# Editing a minibinder against Gardnerella UPF0102 protein BFS05_00335

An arginine on a strand of the target, the Gardnerella UPF0102 protein BFS05_00335, puts a positive charge beside a patch of aromatic and aliphatic side chains. A three-helix, 72-residue minibinder lies across this site. Every structure and binding effect here is a computed prediction, and nothing is measured.

Target sequence: MKETHYTYEPYSDYALENTKYEYSEELIRSKISNLAEALCEEKDSKAIGALGETYASFKLIQKGWILLNRNWHSRFGELDIVMLTPDKILVFIEVKTRRSTRCGIPLEAITYKKRLKTRKTAMKWLQENGSQVRHCSTRFDAISITIPSKAIPSKNTNSDTQFSNEENIQFKHIQGAF

Starting binder: MSSRRLVKFEAEELAILAYQFRRGGIRNELARKRARRALKSAEKAAKKSPSAEKLAEEVRRQAEIFRRELDR

Backbone model:
């Protein structure tokens, strides 16, 4: 008989950690919800950035994208996320996470210098790993995550949508952005 | 990133690998590289912080399991 979730064992850190690190489709959904809550509550800017990269990763995993690397380093720079789409497009993804103000400040574009550095780093990744992954093309995407300010009250009375932290986070995925 | 956060990140990497593996994901040298990287990173973090050692032990165990599965 096949079991679809694991038994909780309250007296063992190993069992708890093992349970935490075995994913199913439902546990991925729960992970995304917990990450959304953490993004809305976190105040440290470095932690917000890391949470944003993780949030983006799991949102794409949920969509069936295959994660190949996160936080990949080379002497030329770093890659936030490397994934393969169901259509076999190898995608290098940059993630920007910020807390919005009420004035709707425009998102900062990825600088020309950062774009060049990312492309050079991606070429190194392809040199090292590209032959291991069947793909028909490559692409560079940007994901912008905007977290609402705590001070913004609801202006509409659709209360069901206001309970979800995930619906309060703007998630903008720009395919082929650079 | 604190040592405990780093080890948690690497445990998460292994869990994502396991998830993708069970669903017919990539079984190749890249998957092996990711598992080895996770292990090496966790061990380095555990040397810097005893509080991370217990999590690093779990990463070691999971990486060994995946190494065996990736080689079958």
């Amino acid at each position: 008989m096949k079991e679809t979730h694991y038994t909780y064992e309250p007296y063992s850190d190993y069992a708890l950690e093992n349970t935490k690190y075995e994913y199913s489709e439902e546990l991925i959904r729960s992970k995304i919800s917990n990450l959304a809550e953490a993004l809305c509550e976190e105040k440290d800017s470095k932690a917000i950035g890391a949470l944003g990269e993780t949030y983006a990763s799991f949102k794409l995993i949920q969509k069936g994208w295959i994660l190949l690397n996160r936080n990949w380093h080379s002497r030329f720079g770093e890659l936030d996320i490397v994934m393969l789409t169901p259509d076999k497009i190898l995608v290098f993804i940059e993630v920007k996470t910020r807390r919005s103000t009420r004035c709707g400040i425009p998102l900062e574009a990825i600088t020309y210098k950062k774009r060049l550095k990312t492309r050079k780093t991606a070429m190194k990744w392809l040199q090292e790993n590209g032959s291991q992954v069947r793909h028909c093309s490559t692409r560079f995407d940007a994901i912008s995550i905007t977290i609402p300010s705590k001070a913004i009250p609801s202006k509409n009375t659709n209360s069901d949508t206001q309970f979800s932290n995930e619906e309060n986070i703007q998630f903008k995925h720009i395919q082929g952005a650079f | 990133m604190s040592s405990r956060r780093l080890v948690k990140f690497e445990a998460e990497e292994l869990a994502i690998l396991a998830y993708q593996f069970r669903r017919g994901g990539i079984r190749n040298e890249l998957a092996r590289k990711r598992a080895r990287r996770a292990l090496k990173s966790a061990e380095k973090a555990a040397k810097k912080s005893p509080s991370a050692e217990k999590l690093a032990e779990e990463v070691r165990r999971q990486a060994e399991i995946f190494r065996r599965e990736l080689d079958r």

Each mutant is made from, and compared with, the best design so far, called the reference. Residues belong to the binder unless identified as the target's.

## Glu12→Lys/Glu13→Leu/Ala15→Met/Glu58→Ala

In the first helix, Glu12 and Glu13 form salt bridges with target Arg70, and Glu12 also with target Lys31. Ala15 rests against target Tyr21 and Tyr23, while Glu58 has no steady partner. Does binding survive these edits intact?

No, it is predicted to weaken sharply, with no reliable pose. Losing acids opposite positive charges is a likely cause, though no edit is isolated.

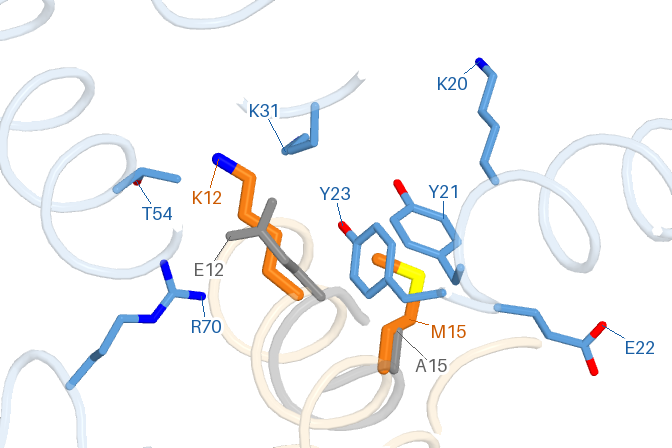
Glu12→Lys/Ala15→Met laid onto the earlier pose, with old side chains gray, new ones orange, and target residues, including Tyr23, Lys31 and Arg70, blue. The close-ups each come from a single predicted structure, whose polar contacts are dashed; the discussion ignores those that don't recur across predictions.

## Ala15→Val

Ala15 sits against target Tyr21 and Tyr23. Is valine at least as good?

No, predicted binding falls far short. The binder shifts, Val15 meets target Leu27 instead, and Glu12 loses target Lys31. The spot probably lacks room for a larger side chain.

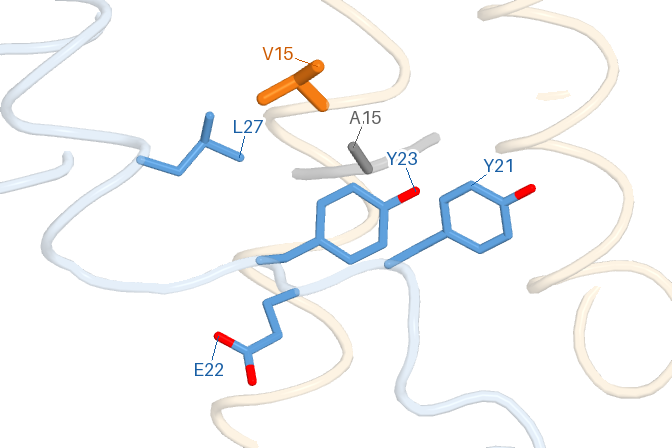
Ala15→Val with target Tyr21, Tyr23 and Leu27.

## Arg34→Leu

From the second helix, Arg34 hydrogen-bonds to the backbone of target Leu67 and Leu68 and leans on the latter. Does leucine increase binding, decrease it or leave it unchanged?

Predicted binding decreases greatly, and no dependable pose emerges. Those hydrogen bonds, which leucine's side chain cannot make, seem important in this version of the binder.

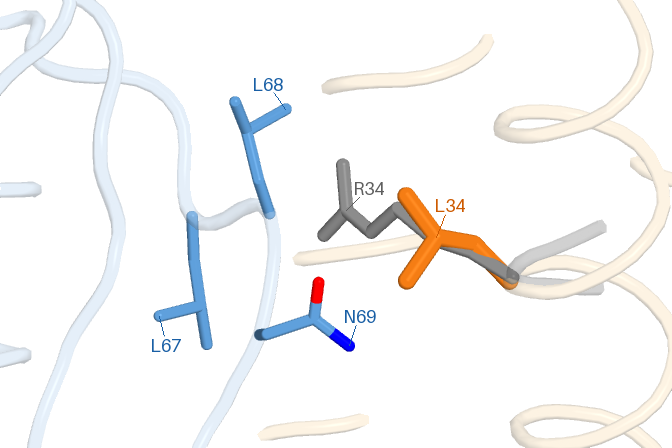
Arg34→Leu with target Leu67, Leu68 and Asn69.

## Leu6→Arg/Phe9→Arg/Glu13→Asp/Arg34→Leu

Leu6 has no steady partner, Phe9 and Glu13 engage target Arg70, and Arg34 holds the target's backbone. Does binding survive this combination?

Yes, it is predicted to improve, and this mutant becomes the reference. Arg9 hydrogen-bonds to target Asn71 despite the nearby positive charge, Asp13 keeps the salt bridge, and Leu34 touches target Leu68. Arg6 has no lasting contact. The other edits apparently compensate for Leu34, but none can be credited alone.

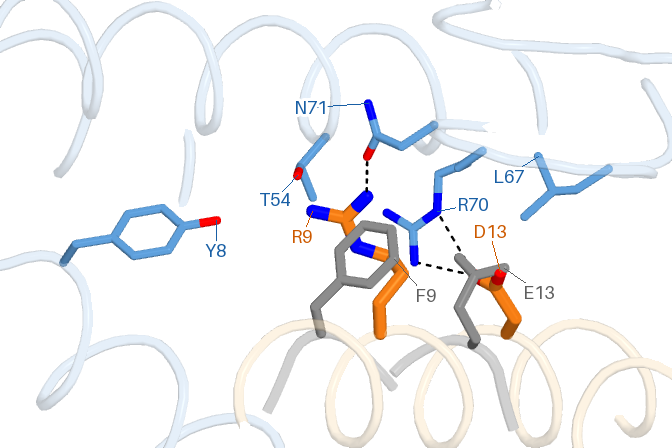
Phe9→Arg/Glu13→Asp with target Arg70 and Asn71.

## Tyr19→Leu/Arg23→Tyr/Arg27→Glu

Tyr19 nestles among target Tyr23, Ser24, Glu25, Ile28 and Ile61. Arg23 grazes target Glu25, and loop residue Arg27 lies near target Arg134. Does this mutant measure up to the reference?

No, it is predicted to fall far short, without a credible pose. Leucine may fail to fill the ring's space, though either other edit could contribute.

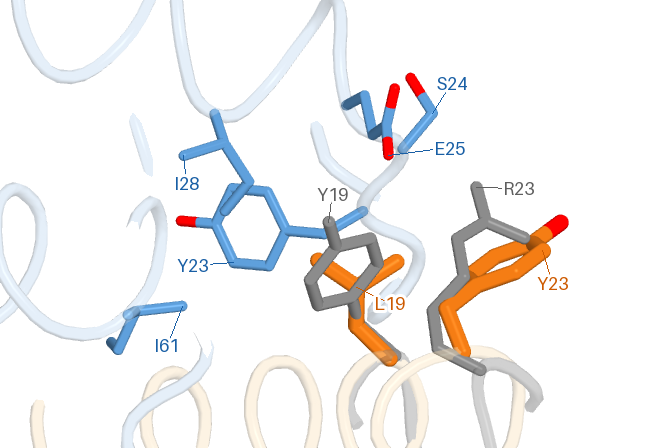
Tyr19→Leu/Arg23→Tyr laid onto the earlier pose, with target Tyr23, Glu25 and Ile28.

## Ala15→Met/Arg22→Lys/Gly25→Gln/Leu30→Asn

Ala15 meets the target's tyrosines. Arg22 brushes target Glu22, Gly25 target Ile66, and Leu30 target Leu68, Gln132 and Val133. Which way does binding move, if at all?

It is predicted to decrease. Yet Met15 gains a backbone hydrogen bond with target Tyr23, Lys22 pairs with target Glu22, and Gln25 contacts target Ile66. The pose moves, but these contacts do not explain the loss.

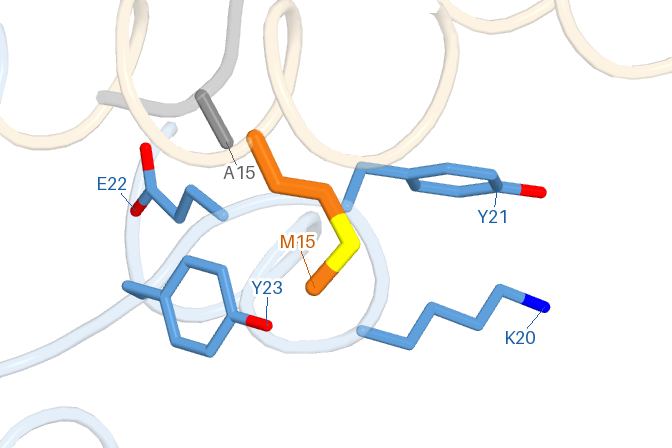
Ala15→Met with target Tyr21, Glu22 and Tyr23.

## Ile16→Met

Midway along the first helix, Ile16 fits against target Tyr23, Phe58, Ile61 and Leu67. Does binding withstand methionine?

No, modelled binding weakens greatly. Met16 trades target Leu67 for target Ile28, and the displaced binder loses packing at Glu12 and Tyr19. Isoleucine's branched shape probably matters as well as its hydrophobicity.

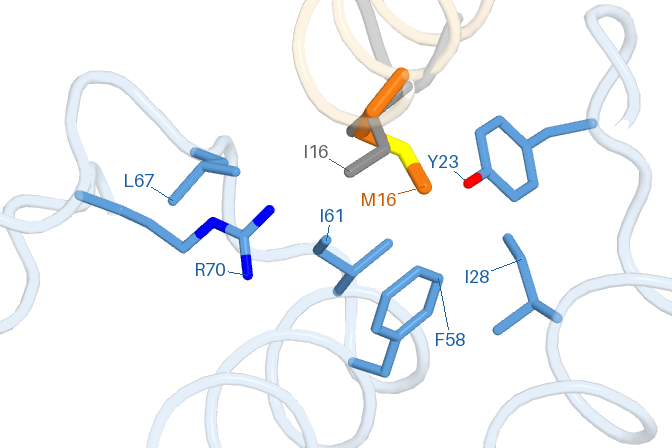
Ile16→Met with target Ile28, Phe58, Ile61 and Leu67.

## Arg9→Asn/Ala18→Ile/Arg27→Lys

Arg9 reaches target Arg70 and Asn71, Ala18 has no regular contact, and Arg27 neighbors target Arg134. Can this mutant match the reference?

No, predicted binding falls short. Asn9 only skims target Arg70, and neither Ile18 nor Lys27 finds a partner. Shorter reach at position 9 may be responsible.

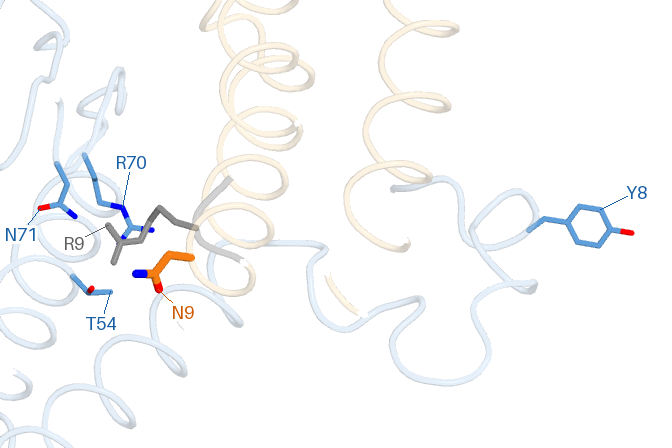
Arg9→Asn with target Arg70 and Asn71.

## Gln20→Ala

Gln20 hydrogen-bonds to the backbone of target Trp65 and touches target Ile66. Does alanine raise binding, lower it or neither?

Predicted binding is about unchanged, and the reference stays. Ala20 loses these contacts and the pose adjusts, suggesting they are dispensable.

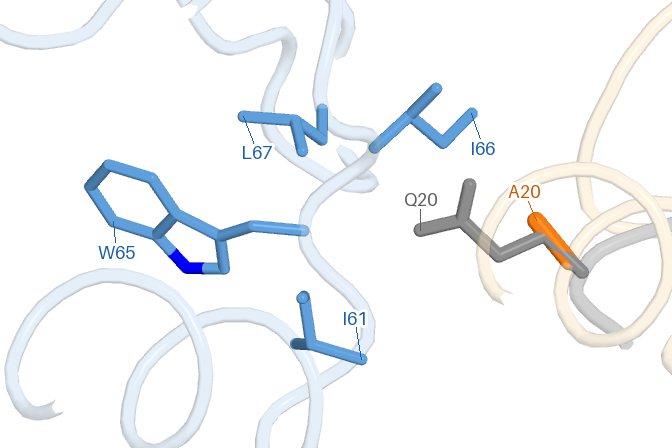
Gln20→Ala with target Trp65 and Ile66.

## Arg9→Asp/Gln20→Trp/Ile65→Val

Arg9 engages target Arg70 and Asn71, Gln20 meets target Trp65 and Ile66, and third-helix Ile65 lacks a steady contact. Does binding come through intact?

No, it is predicted to weaken severely, leaving no trustworthy pose. Aspartate may be too short or tryptophan too bulky.

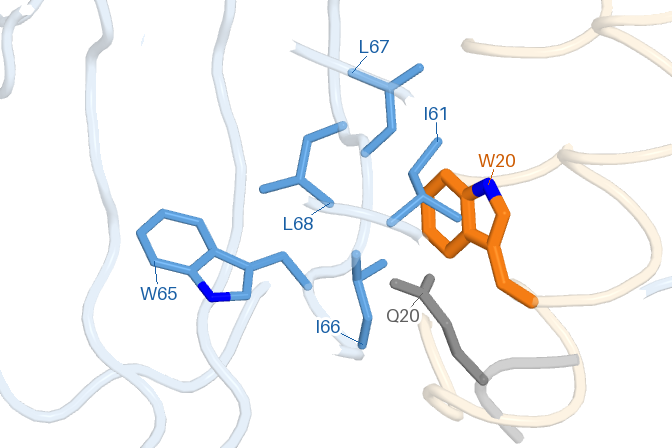
Gln20→Trp with target Trp65, Ile66 and Leu67.

## Lys8→Glu/Arg9→Ala/Arg23→Leu/Arg27→Leu

Lys8 forms a salt bridge with target Asp13, and Arg9 bonds to target Asn71. Arg23 and Arg27 lie near target Glu25 and Arg134, respectively. Does the mutant clear the reference's bar?

No, computed binding falls far below it. The binder moves, with Glu8 bonding to target Tyr14 and Leu27 meeting target Ile66 and Leu84. Ala9 and Leu23 contact little or nothing. Removing so much positive charge may outweigh the gains.

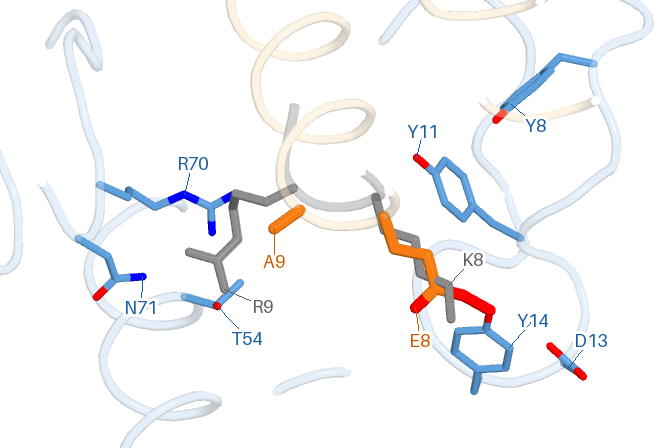
Lys8→Glu/Arg9→Ala with target Asp13, Tyr14, Arg70 and Asn71.

## Ala15→Met/Arg27→Trp/Gln62→Trp

Ala15 and third-helix Gln62 both touch target Tyr21, while Arg27 sits near target Arg134. Does binding rise, fall or hold?

It is predicted to fall steeply. Met15 relocates to target Leu27, Lys31 and Phe58, Trp62 meets target Tyr23 and Leu27, and Trp27 goes unpartnered. Added bulk probably displaces the first helix, since Glu12 loses its bridge to target Arg70.

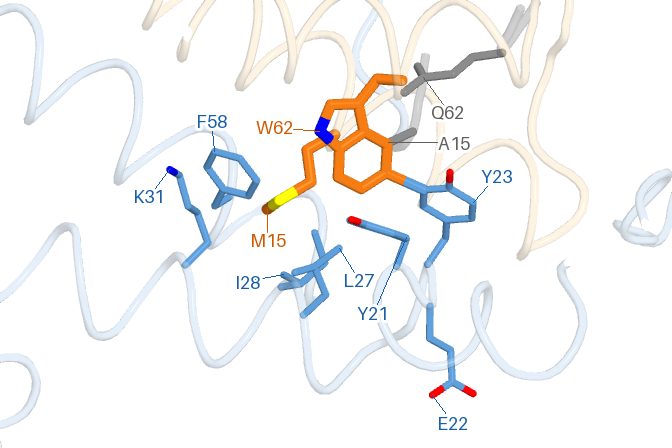
Ala15→Met/Gln62→Trp with target Tyr23, Leu27, Lys31 and Phe58.

## Arg9→Tyr/Arg23→Lys/Gln62→Lys

Arg9 contacts target Arg70 and Asn71, Arg23 grazes target Glu25, and Gln62 rests on target Tyr21. Is binding preserved?

Yes, it is predicted to stay about level, and the reference is kept. Tyr9 and Lys62 retain those partners, and Lys23 forms a salt bridge with target Glu25. Keeping similar contacts may explain the tie.

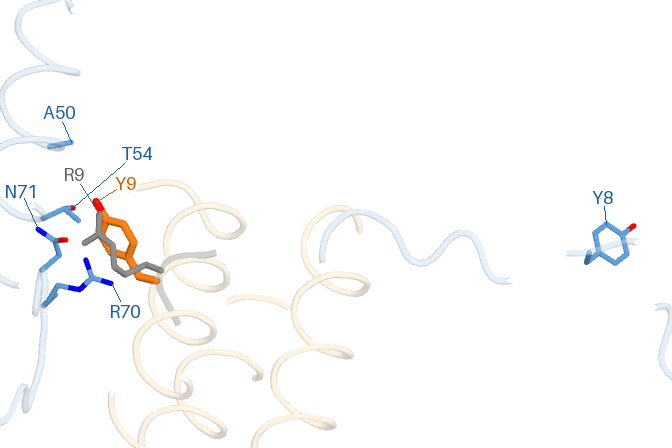
Arg9→Tyr with target Arg70 and Asn71.

## Arg27→Tyr

Arg27 lies close to a like charge, target Arg134. Does tyrosine do at least as well?

No, predicted binding is far poorer. Tyr27 settles against target Ile66, Leu84 and Val133, but the binder shifts, and Gln20 and Arg37 lose hydrogen bonds to the target. The new packing may pull the loop out of place.

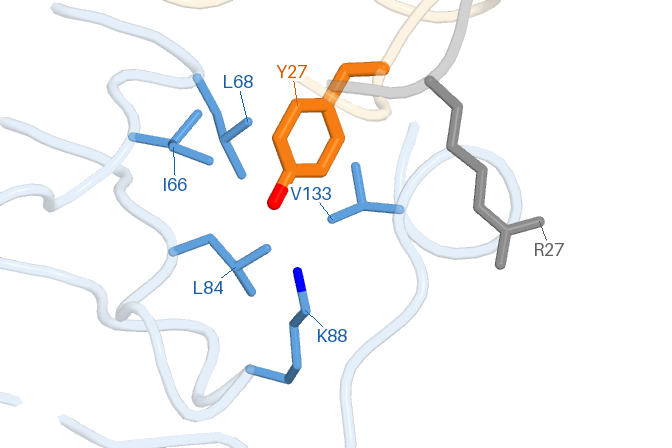
Arg27→Tyr with target Ile66, Leu84 and Val133, the old binder laid onto the new pose.

## Gly25→Arg

Gly25, in the loop after the first helix, scarcely reaches target Ile66. Is binding with arginine stronger, weaker or the same?

It is predicted to be stronger, making this the new reference. Arg25 hydrogen-bonds to the backbone of target Ile61 and lies along target Gly64 and Ile66. This likely anchors the loop, outweighing Gln20's lost bond to target Trp65.

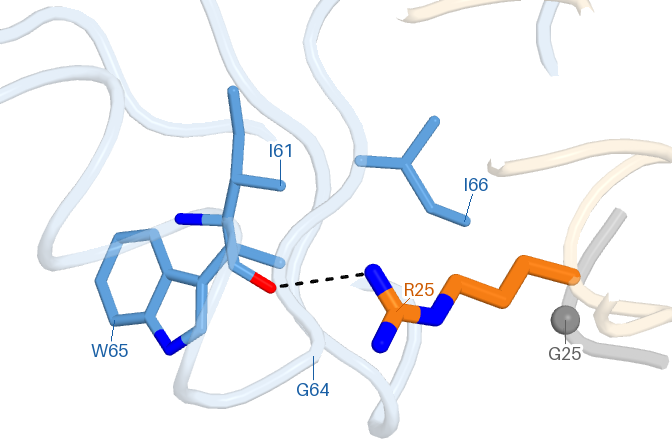
Gly25→Arg with target Ile61, Gly64 and Ile66.

## Ala15→Met/Ile65→Tyr/Phe66→Glu

Ala15 now touches target Tyr23, while Ile65 and Phe66 meet target Tyr21. Does binding survive replacing them?

No, it is expected to weaken greatly. In a shifted pose, Met15 contacts target Pro10, Tyr21 and Tyr23, while Tyr65 and Glu66 disengage. Both crowding and lost third-helix packing could contribute.

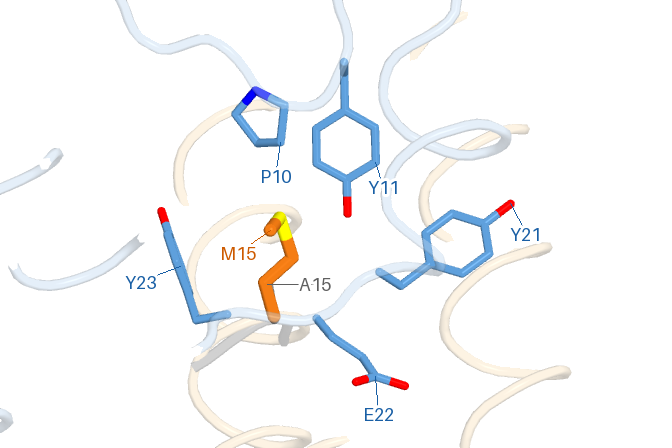
Ala15→Met with target Pro10, Tyr21 and Tyr23.

## Arg37→Gln

Arg37, in the second helix, hydrogen-bonds to target Asn129. Does glutamine meet the same standard?

Yes, predicted binding roughly matches, though the edit is not carried forward. Gln37 keeps the bond, so the charge seems unnecessary.

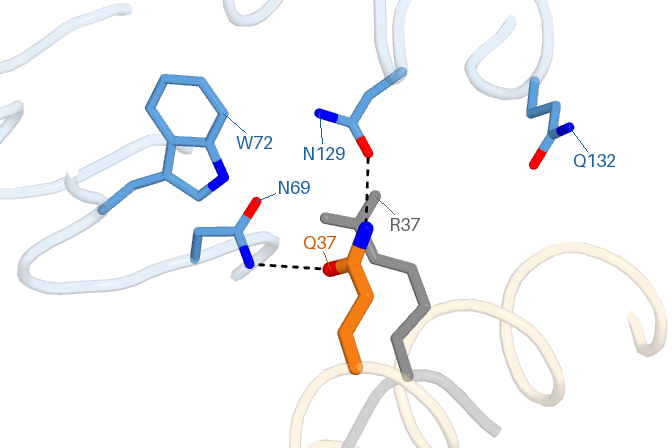
Arg37→Gln with target Asn69 and Asn129.

## Arg9→Gln/Leu17→Ala/Tyr19→Phe

Arg9 contacts target Arg70 and Asn71, Leu17 has no steady partner, and Tyr19 sits among target Tyr23, Ser24, Ile28 and Ile61. Does binding increase, decrease or stay put?

Predicted binding increases, and this mutant becomes the reference. Gln9 keeps its partners without the like charge, Phe19 keeps the ring's contacts and adds target Glu25, and Ala17 stays off the interface. Glu12 gains a hydrogen bond to target Tyr23. Reduced repulsion and better ring packing are both plausible, but cannot be separated.

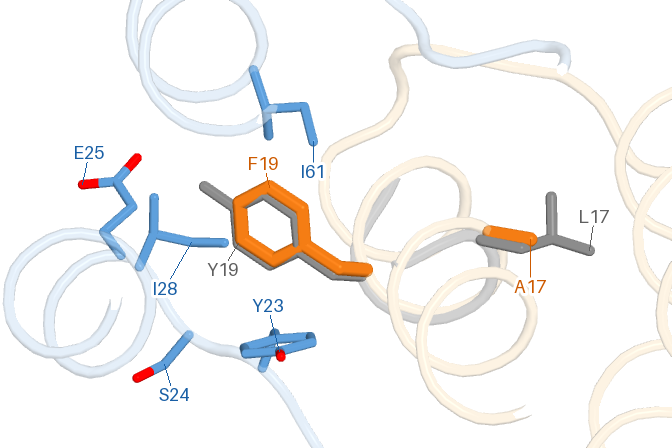
Tyr19→Phe/Leu17→Ala with target Tyr23, Glu25, Ile28 and Ile61.

## What this target wants

That last mutant is the best overall, with a confidently modelled interface and far better predicted binding than the start. It carries Leu6→Arg/Phe9→Gln/Glu13→Asp/Leu17→Ala/Tyr19→Phe/Gly25→Arg/Arg34→Leu.

Final binder: MSSRRRVKQEAEDLAIAAFQFRRGRIRNELARKLARRALKSAEKAAKKSPSAEKLAEEVRRQAEIFRRELDR

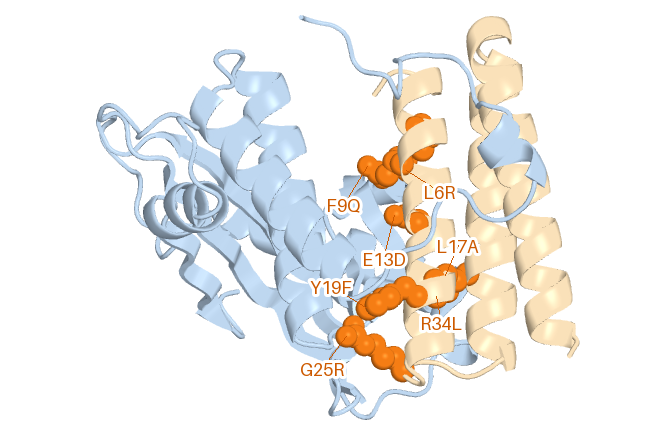
The whole final complex, with the target pale blue, the binder pale orange and side chains that differ from the start as orange spheres.

The predictions favor an interface carried by the first helix. Acids at binder positions 12 and 13 face target Arg70, with Glu12 also reaching target Lys31. Small Ala15, branched Ile16 and an aromatic ring at 19 cover the patch around target Tyr23, Phe58 and Ile61. Position 9 appears to need enough length to lie against target Arg70, but no positive charge.

Beyond that helix, they favor arginine at 25 to grip the target's backbone, and keeping Arg27, although its contacts do not show why. Leu34 meets target Leu68 but succeeds only alongside other edits. Positions 20 and 37 tolerate alanine and glutamine, respectively.

They disfavor larger residues at 15, methionine at 16, tyrosine at 27 and, less certainly, removing the acids or the ring at 19. New contacts are not enough, since no mutant that shifts the pose improves predicted binding.